Side-chain recognition in a minibinder against NsrR

The target is the HTH-type transcriptional repressor NsrR from Bacteroidota.

Target sequence: MKVLSQTSKYGIRALLYIVSNPSTGEYVSIGEITKELNLSFHFLTKIFRELTNKGILYSYRGPSGGIALAKPSDQIMLIDIVLALEGEDYFDNCLLGFPGCGVEKPCPVHNFWKGIKEDIKSHLCNTSLAQLGEKILAEEVRLFD

Starting minibinder: QKYITDEQMDEANELYDKIYGGEFEEEAKLDLNFEMMYLNYAVNENKKGKEKVEVTDEMREVLERLLEILDKMDGEDVKEEIEEAKELFEEILN

Structure prediction before any mutation:
């Protein structure tokens, strides 16, 4: 089952890498992240460019430039990342693909899908990068296989 | 076979710094910033201790995107720098 796009999955993983590497100082090179996640530079720059545009990241220009969090990690919630990468209307989707579901006549499964989406949204709203980074640093969970 | 020299990369980065300092929409400046980081990364990954780097298909794609970005940037303050950057990138592509 796919709840998040590849873009969102790797966007979250990249940001968790940043917060779980406290020795990086002020910013992290994109090249370092591509090697750790085994991703193409092009794919990651599309993600980071969008996160920068949405105010989640700050980019440092120049040949040795990189990216940094634009605000403290305890103020970046998973919902912020998901909406930045999936779009502000991500939770407005219809499980059956009907436009305007819930604004107009709802689809047959609208009510239970709404409840599931509300639960997902609630968890994303209440989970910060800092919280997850602390668990990774404490080795309670994994970021890599 | 085409190559990118250290001198050309230095010139590209110097022109980029001047262009980035101009008055443009934030979205254009972001596109320019990320594509320049990509170009520097791609060149550095292929350098292998040499003073010039063979132009790869990846570098060609980045250079073409850089030309597209620069075509959309209309700034009197750095018009000469934009044209110089375009000429440099076109020279590398040819």
């Amino acid at each position: 089952m796919k709840v998040l796009s590849q873009t969102s999955k790797y966007g979250i993983r990249a940001l968790l890498y940043i917060v779980s590497n406290p020795s990086t100082g002020e910013y992290v090179s994109i090249g370092e992240i591509t090697k750790e996640l085994n991703l193409s530079f092009h794919f990651l720059t599309k993600i980071f460019r969008e996160l920068t545009n949405k105010g989640i990241l700050y980019s440092y220009r120049g040949p040795s430039g990189g990216i940094a969090l634009a605000k403290p990690s305890d103020q970046i919630m998973l919902i912020d990342i998901v909406l930045a990468l999936e779009g502000e209307d991500y939770f407005d989707n219809c499980l059956l693909g009907f436009p305007g579901c819930g604004v107009e006549k709802p689809c047959p499964v609208h009510n239970f899908w709404k409840g599931i989406k509300e639960d997902i949204k609630s968890h994303l709203c209440n989970t910060s990068l800092a919280q997850l980074g602390e668990k990774i640093l404490a080795e309670e969970v994994r970021l890599f296989d | 076979q085409k190559y990118i020299t250290d001198e050309q990369m230095d010139e590209a980065n110097e022109l980029y710094d001047k262009i980035y300092g101009g008055e443009f929409e934030e979205e254009a400046k972001l596109d320019l910033n990320f594509e320049m980081m990509y170009l520097n990364y791609a060149v550095n990954e292929n350098k292998k201790g040499k003073e010039k780097v063979e132009v790869t298909d990846e570098m060609r794609e980045v250079l073409e995107r850089l030309l597209e970005i620069l075509d959309k940037m209309d700034g009197e303050d750095v018009k000469e720098e934009i044209e110089e950057a375009k000429e440099l990138f076109e020279e590398i592509l040819n």

All structures and outcomes here come from computation, and no affinity has been measured.

The first variant carries Y20W and Y38K. Binder Tyr20, in helix 1, lies against Arg61 in a target loop, while Tyr38, in helix 2, meets the target's helical Phe41 and His42. Predicted binding is essentially unchanged, and the starting design remains the current lead. Trp20 still touches Arg61, and Lys38 trades His42 for target Thr45, so neither tyrosine seems indispensable.

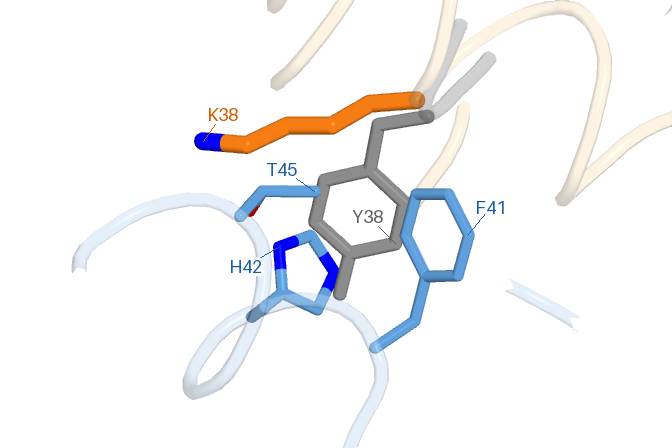
Y38K beside target Phe41, His42 and Thr45, with the old side chain gray, the new one orange and target residues blue. Dashes in these pictures mark polar contacts in a single prediction; a bond that most other predictions lack is treated as absent in the text.

F34M replaces a helix 2 ring that nestles among target Ile30, Thr45, Phe48, Arg49, Thr52, Ser59 and Ile67. The substitution is expected to hurt. Methionine retains only Thr45 and Phe48, suggesting that a flexible chain fills this pocket less well than a broad ring.

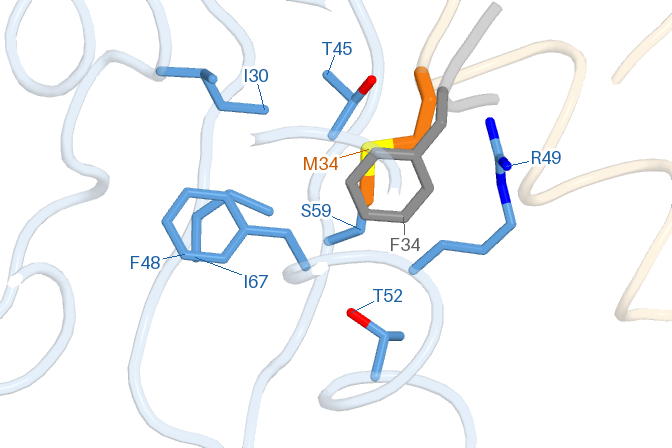
F34M among target Ile30, Thr45, Phe48, Arg49, Thr52, Ser59 and Ile67.

Y16W and L30M alter a helix 1 contact with target Arg61 and a helix 2 contact with target Thr52 and Asn53. The variant is a poorer predicted binder. Both new residues keep those partners, and Trp16 adds target Gly62, but binder Glu27 loses its salt bridge to target Arg49. The cost cannot be assigned to either substitution.

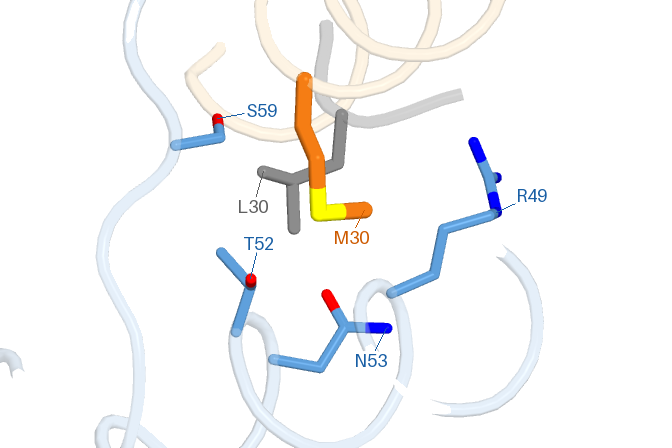
L30M with target Arg49, Thr52, Asn53 and Ser59.

N33F and F34E change neighbors in helix 2: Asn33, which hydrogen-bonds to Ser59 on a target strand, and the pocket-filling Phe34. Together they are expected to hurt badly. No reliable bound arrangement emerges. Burying a carboxylate and removing a hydrogen bond are both plausible causes.

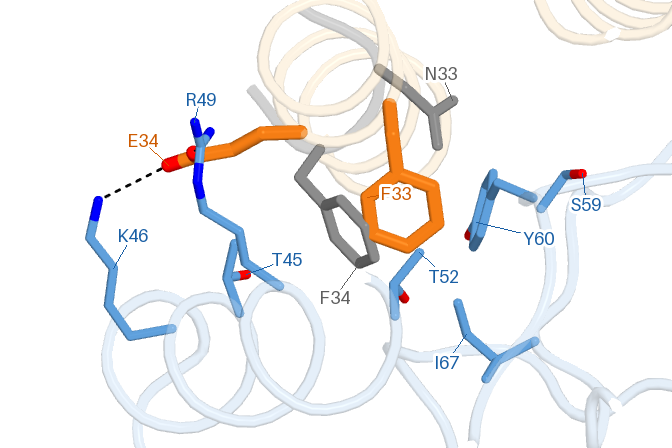
N33F and F34E near target Thr45, Arg49, Thr52 and Ser59.

Y38V shortens the residue facing target Phe41 and His42. Predicted binding stays about level. Valine touches Phe41 and Thr45, as lysine did, so a large ring appears unnecessary here.

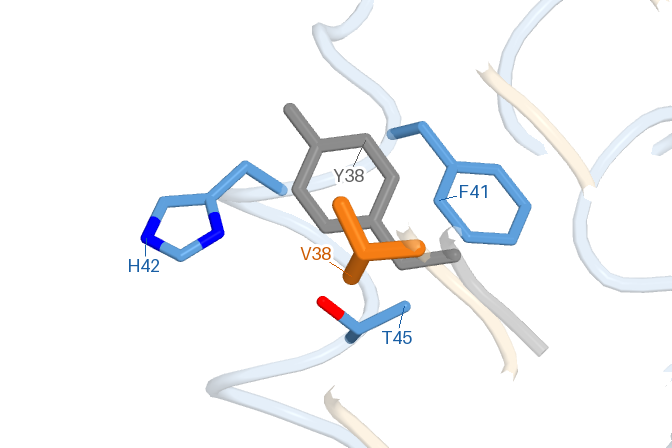
Y38V beside target Phe41, His42 and Thr45.

F34Y adds a hydroxyl to the ring in the pocket, while Y41G removes a helix 2 side chain resting on target Gly31 and Phe41. This is a far poorer predicted binder, and the model cannot place it with confidence. The hydroxyl may fit badly, or glycine may sacrifice packing and helix stability.

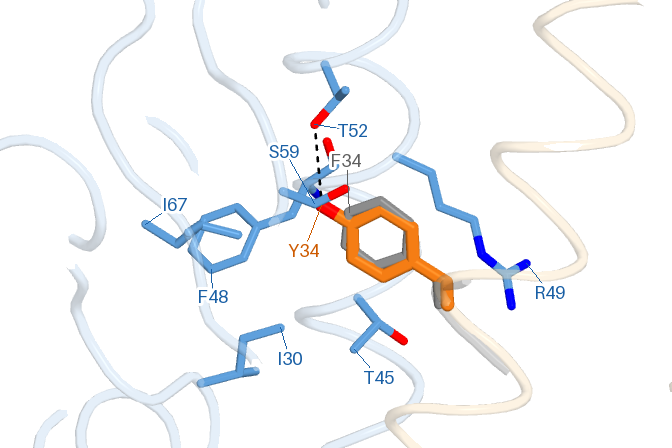
F34Y among target Ile30, Thr45, Phe48, Arg49, Thr52, Ser59 and Ile67.

Y16D and E45D affect the tyrosine against target Arg61 and a helix 2 glutamate paired with target Lys35. The prediction hardly moves. Asp45 preserves its salt bridge, while Asp16 forms a salt bridge and a backbone hydrogen bond with Arg61, perhaps compensating for the missing ring.

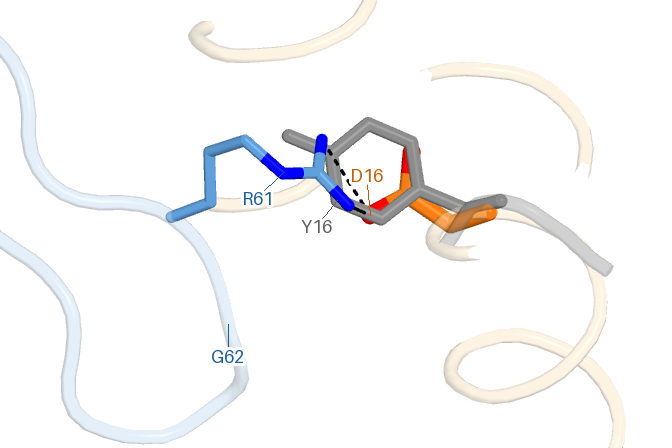
Y16D beside target Arg61 and Gly62.

D17N and D31Y remove two binder charges. Asp17, in helix 1, only grazes target Arg61, whereas Asp31, in helix 2, forms a salt bridge with target Arg49. The pair is expected to hurt. Asn17 remains peripheral, Tyr31 merely leans on Arg49, and binder Glu27 loses its bridge too. Leaving that arginine without either acidic partner is a likely cost.

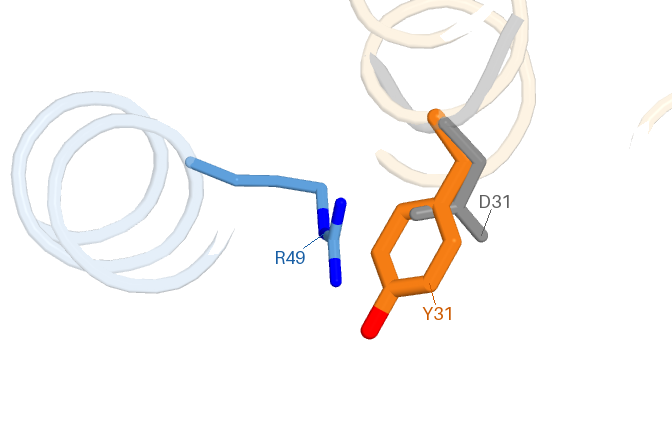
D31Y beside target Arg49.

E45R and R65E reverse the charges of the binder's partner for target Lys35 and of a helix 3 residue that brushes target His42. The result is a poorer predicted binder. Neither new side chain holds a steady contact, and Arg45 may be repelled by the lysine.

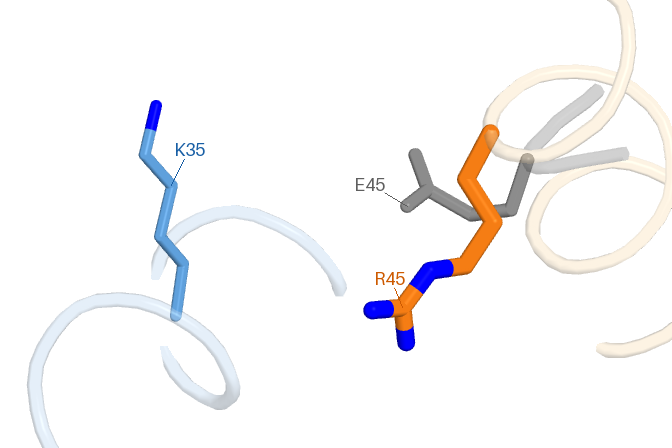
E45R near target Lys35.

Y16S removes the ring against target Arg61, and E27H replaces a helix 2 partner of target Arg49. Predicted binding is much the same. Ser16 scarcely reaches Arg61 and His27 has no stable partner, but binder Met37 picks up target Tyr60 and Arg61. The Glu27 bridge seems dispensable here, possibly because Asp31 remains.

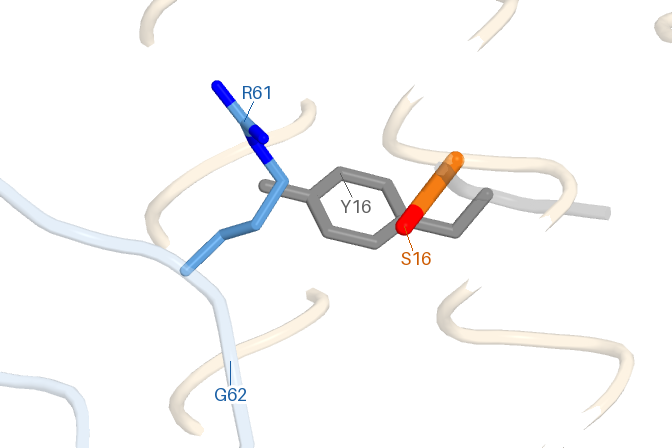
Y16S near target Arg61 and Gly62.

Y38E puts an acid in place of the ring touching target Phe41 and His42. It is expected to help, and this variant becomes the current lead. Glu38 keeps both contacts and hydrogen-bonds to His42, as binder Arg65 now does too. Lysine and valine made no such bond and brought no gain, which points to the polar pairing as the benefit.

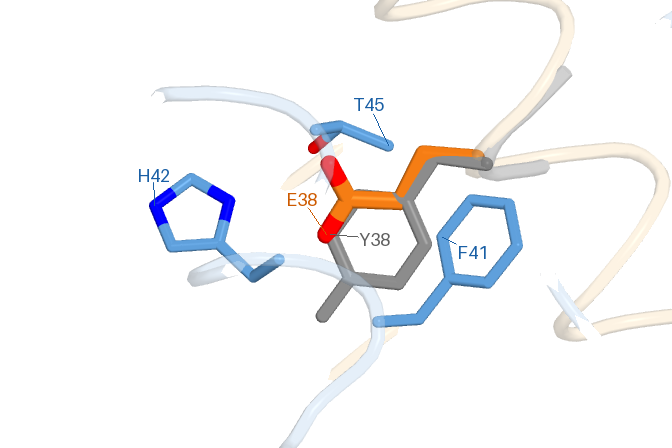
Y38E beside target Phe41, His42 and Thr45.

Y16F and N33E modify two binder residues that now both touch target Arg61, with Asn33 also bonded to target Ser59. The variant is a better predicted binder and takes over as the current lead. Both positions keep their contacts. Elsewhere, binder Glu27 gains a hydrogen bond to target Asn53, and Glu38 one to target Thr45, so a subtle change in seating may be responsible.

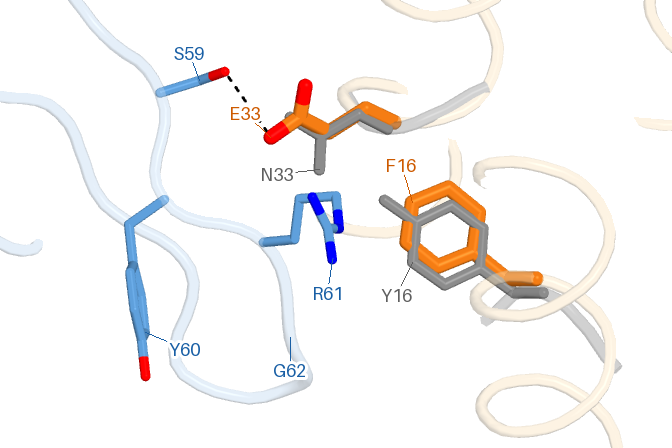
Y16F and N33E with target Ser59, Tyr60, Arg61 and Gly62.

F16E replaces the ring on target Arg61, and E33N restores the original partner of target Ser59. This combination is expected to help and becomes the current lead. Both positions again keep their partners, while binder Asn13, in helix 1, settles against target Gly62 and Pro63. Since the variant differs from the Y38E lead only at position 16, glutamate is favored over tyrosine in this setting. Attraction to Arg61 may contribute, although Glu16 forms no salt bridge and aspartate gave no gain in an earlier pair.

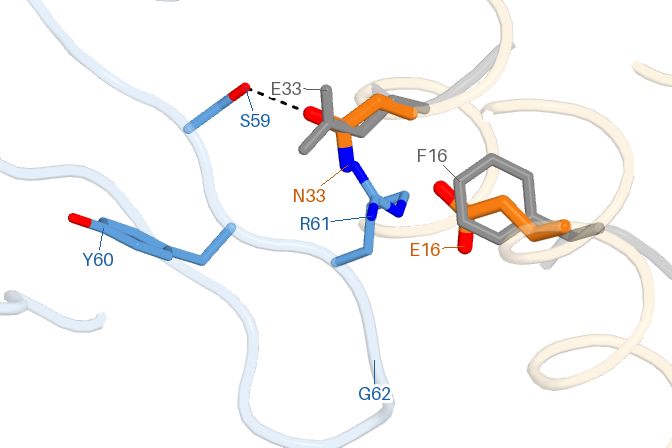
F16E and E33N with target Ser59, Tyr60, Arg61 and Gly62.

M37N shortens a helix 2 side chain lying on target Phe41 and Gly66. A much poorer predicted binder results. Asn37 keeps Gly66 and hydrogen-bonds to target Ser59, but it loses Phe41, and binder Glu27 lets go of target Asn53 as the binder shifts. A new polar bond apparently cannot replace methionine's nonpolar reach.

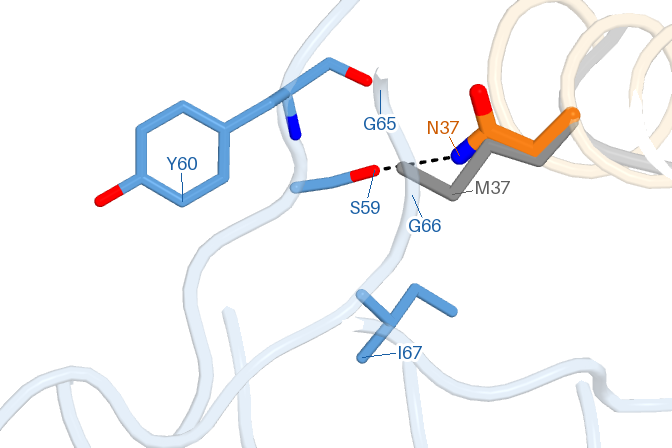
M37N near target Ser59, Gly66 and Ile67, with the old binder laid onto the new pose.

E27G and F34L change the glutamate bonded to target Arg49 and Asn53 and the ring in the pocket. They are expected to hurt severely. Gly27 has no lasting contact, and Leu34 touches only Arg49. An underfilled pocket and lost polar bonds could both contribute.

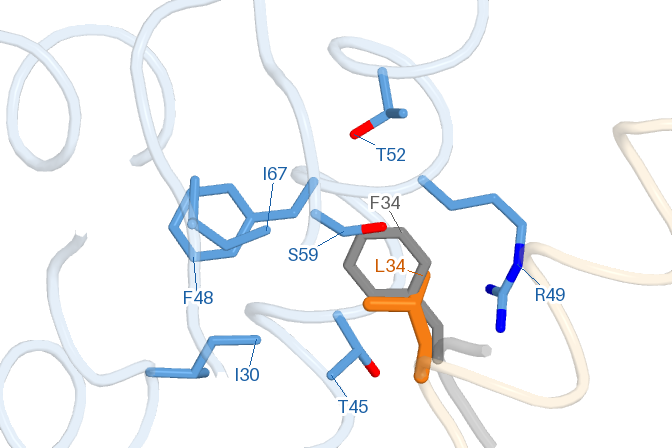
F34L among target Ile30, Thr45, Phe48, Arg49, Thr52, Ser59 and Ile67.

E16Y returns tyrosine to the position against target Arg61, while N33G removes the side chain bonded to target Ser59. The variant is a far poorer predicted binder. Tyr16 still meets Arg61, but Gly33 makes no steady contact. Tyrosine probably surrenders the earlier gain, while glycine forfeits a hydrogen bond and may loosen helix 2.

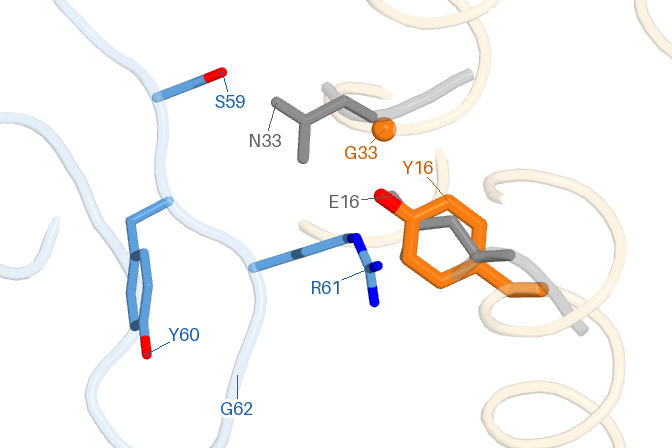
E16Y and N33G with target Ser59, Tyr60, Arg61 and Gly62.

E27F and F34L put a ring in place of the partner of target Arg49 and Asn53, and leucine in the pocket position. The pair is expected to hurt greatly. Phe27 rests on Asn53, and Leu34 again reaches only Arg49. The shared leucine is a likely cause, though both variants containing it also lack Glu27.

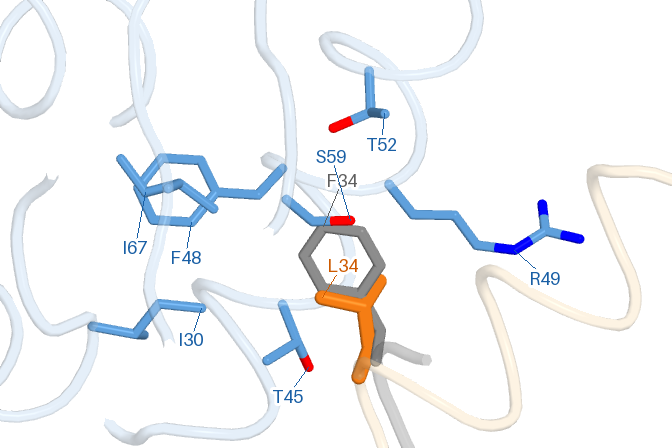
F34L with target Ile30, Thr45, Phe48, Arg49, Thr52, Ser59 and Ile67.

N13D and M37K introduce charges where the binder touches target Gly62 and Pro63, and target Phe41 and Gly66, respectively. This is a much poorer predicted binder, with no dependable docked structure. A lysine charge at the nonpolar Met37 site may be costly, but its effect cannot be separated from that of Asp13.

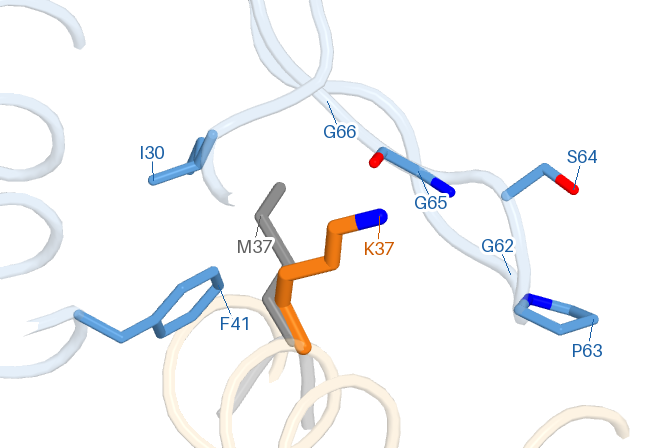
M37K near target Ile30, Phe41 and Gly66, with the variant laid onto the earlier design's pose.

F34T and E45L replace the pocket ring and a glutamate that now only skims target Lys35. The substitutions are expected to hurt considerably. Thr34 touches just target Thr45 and Arg49, and Leu45 finds no steady partner. With Glu45 already marginal, the emptied pocket is the likelier explanation.

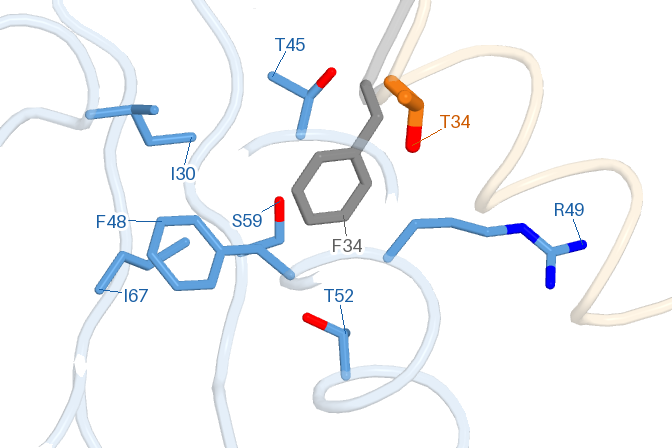
F34T among target Ile30, Thr45, Phe48, Arg49, Thr52, Ser59 and Ile67.

The best design overall is the lead produced by F16E and E33N. It differs from the start only by Y16E and Y38E, and is a far better predicted binder with a confidently modelled interface.

Final sequence: QKYITDEQMDEANELEDKIYGGEFEEEAKLDLNFEMMELNYAVNENKKGKEKVEVTDEMREVLERLLEILDKMDGEDVKEEIEEAKELFEEILN

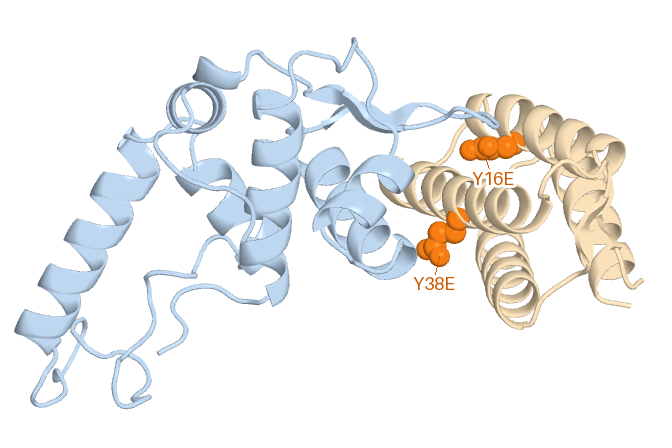
The final complex, with the target pale blue, the binder pale orange and side chains that differ from the start as orange spheres.

For this target, the predictions favor a nonpolar center on binder helix 2. Phe34 fills the pocket around target Phe48 and Ile67, Met37 covers target Phe41 and Gly66, and Tyr41 rests on target Gly31 and Phe41. Leu30 extends the packing to target Thr52 and Asn53.

Around that center, the predictions favor polar and acidic binder side chains: Glu38 bonding to target His42 and Thr45, a hydrogen-bonding residue at 33 for target Ser59, Glu27 and Asp31 for target Arg49, and Glu16 beside target Arg61, which also pairs with Asp17. They disfavor replacing Phe34 or putting a polar residue at 37. On the evidence of paired substitutions only, they also argue against glycine at 33 or 41, removing the acid at 31, and placing a positive charge opposite target Lys35.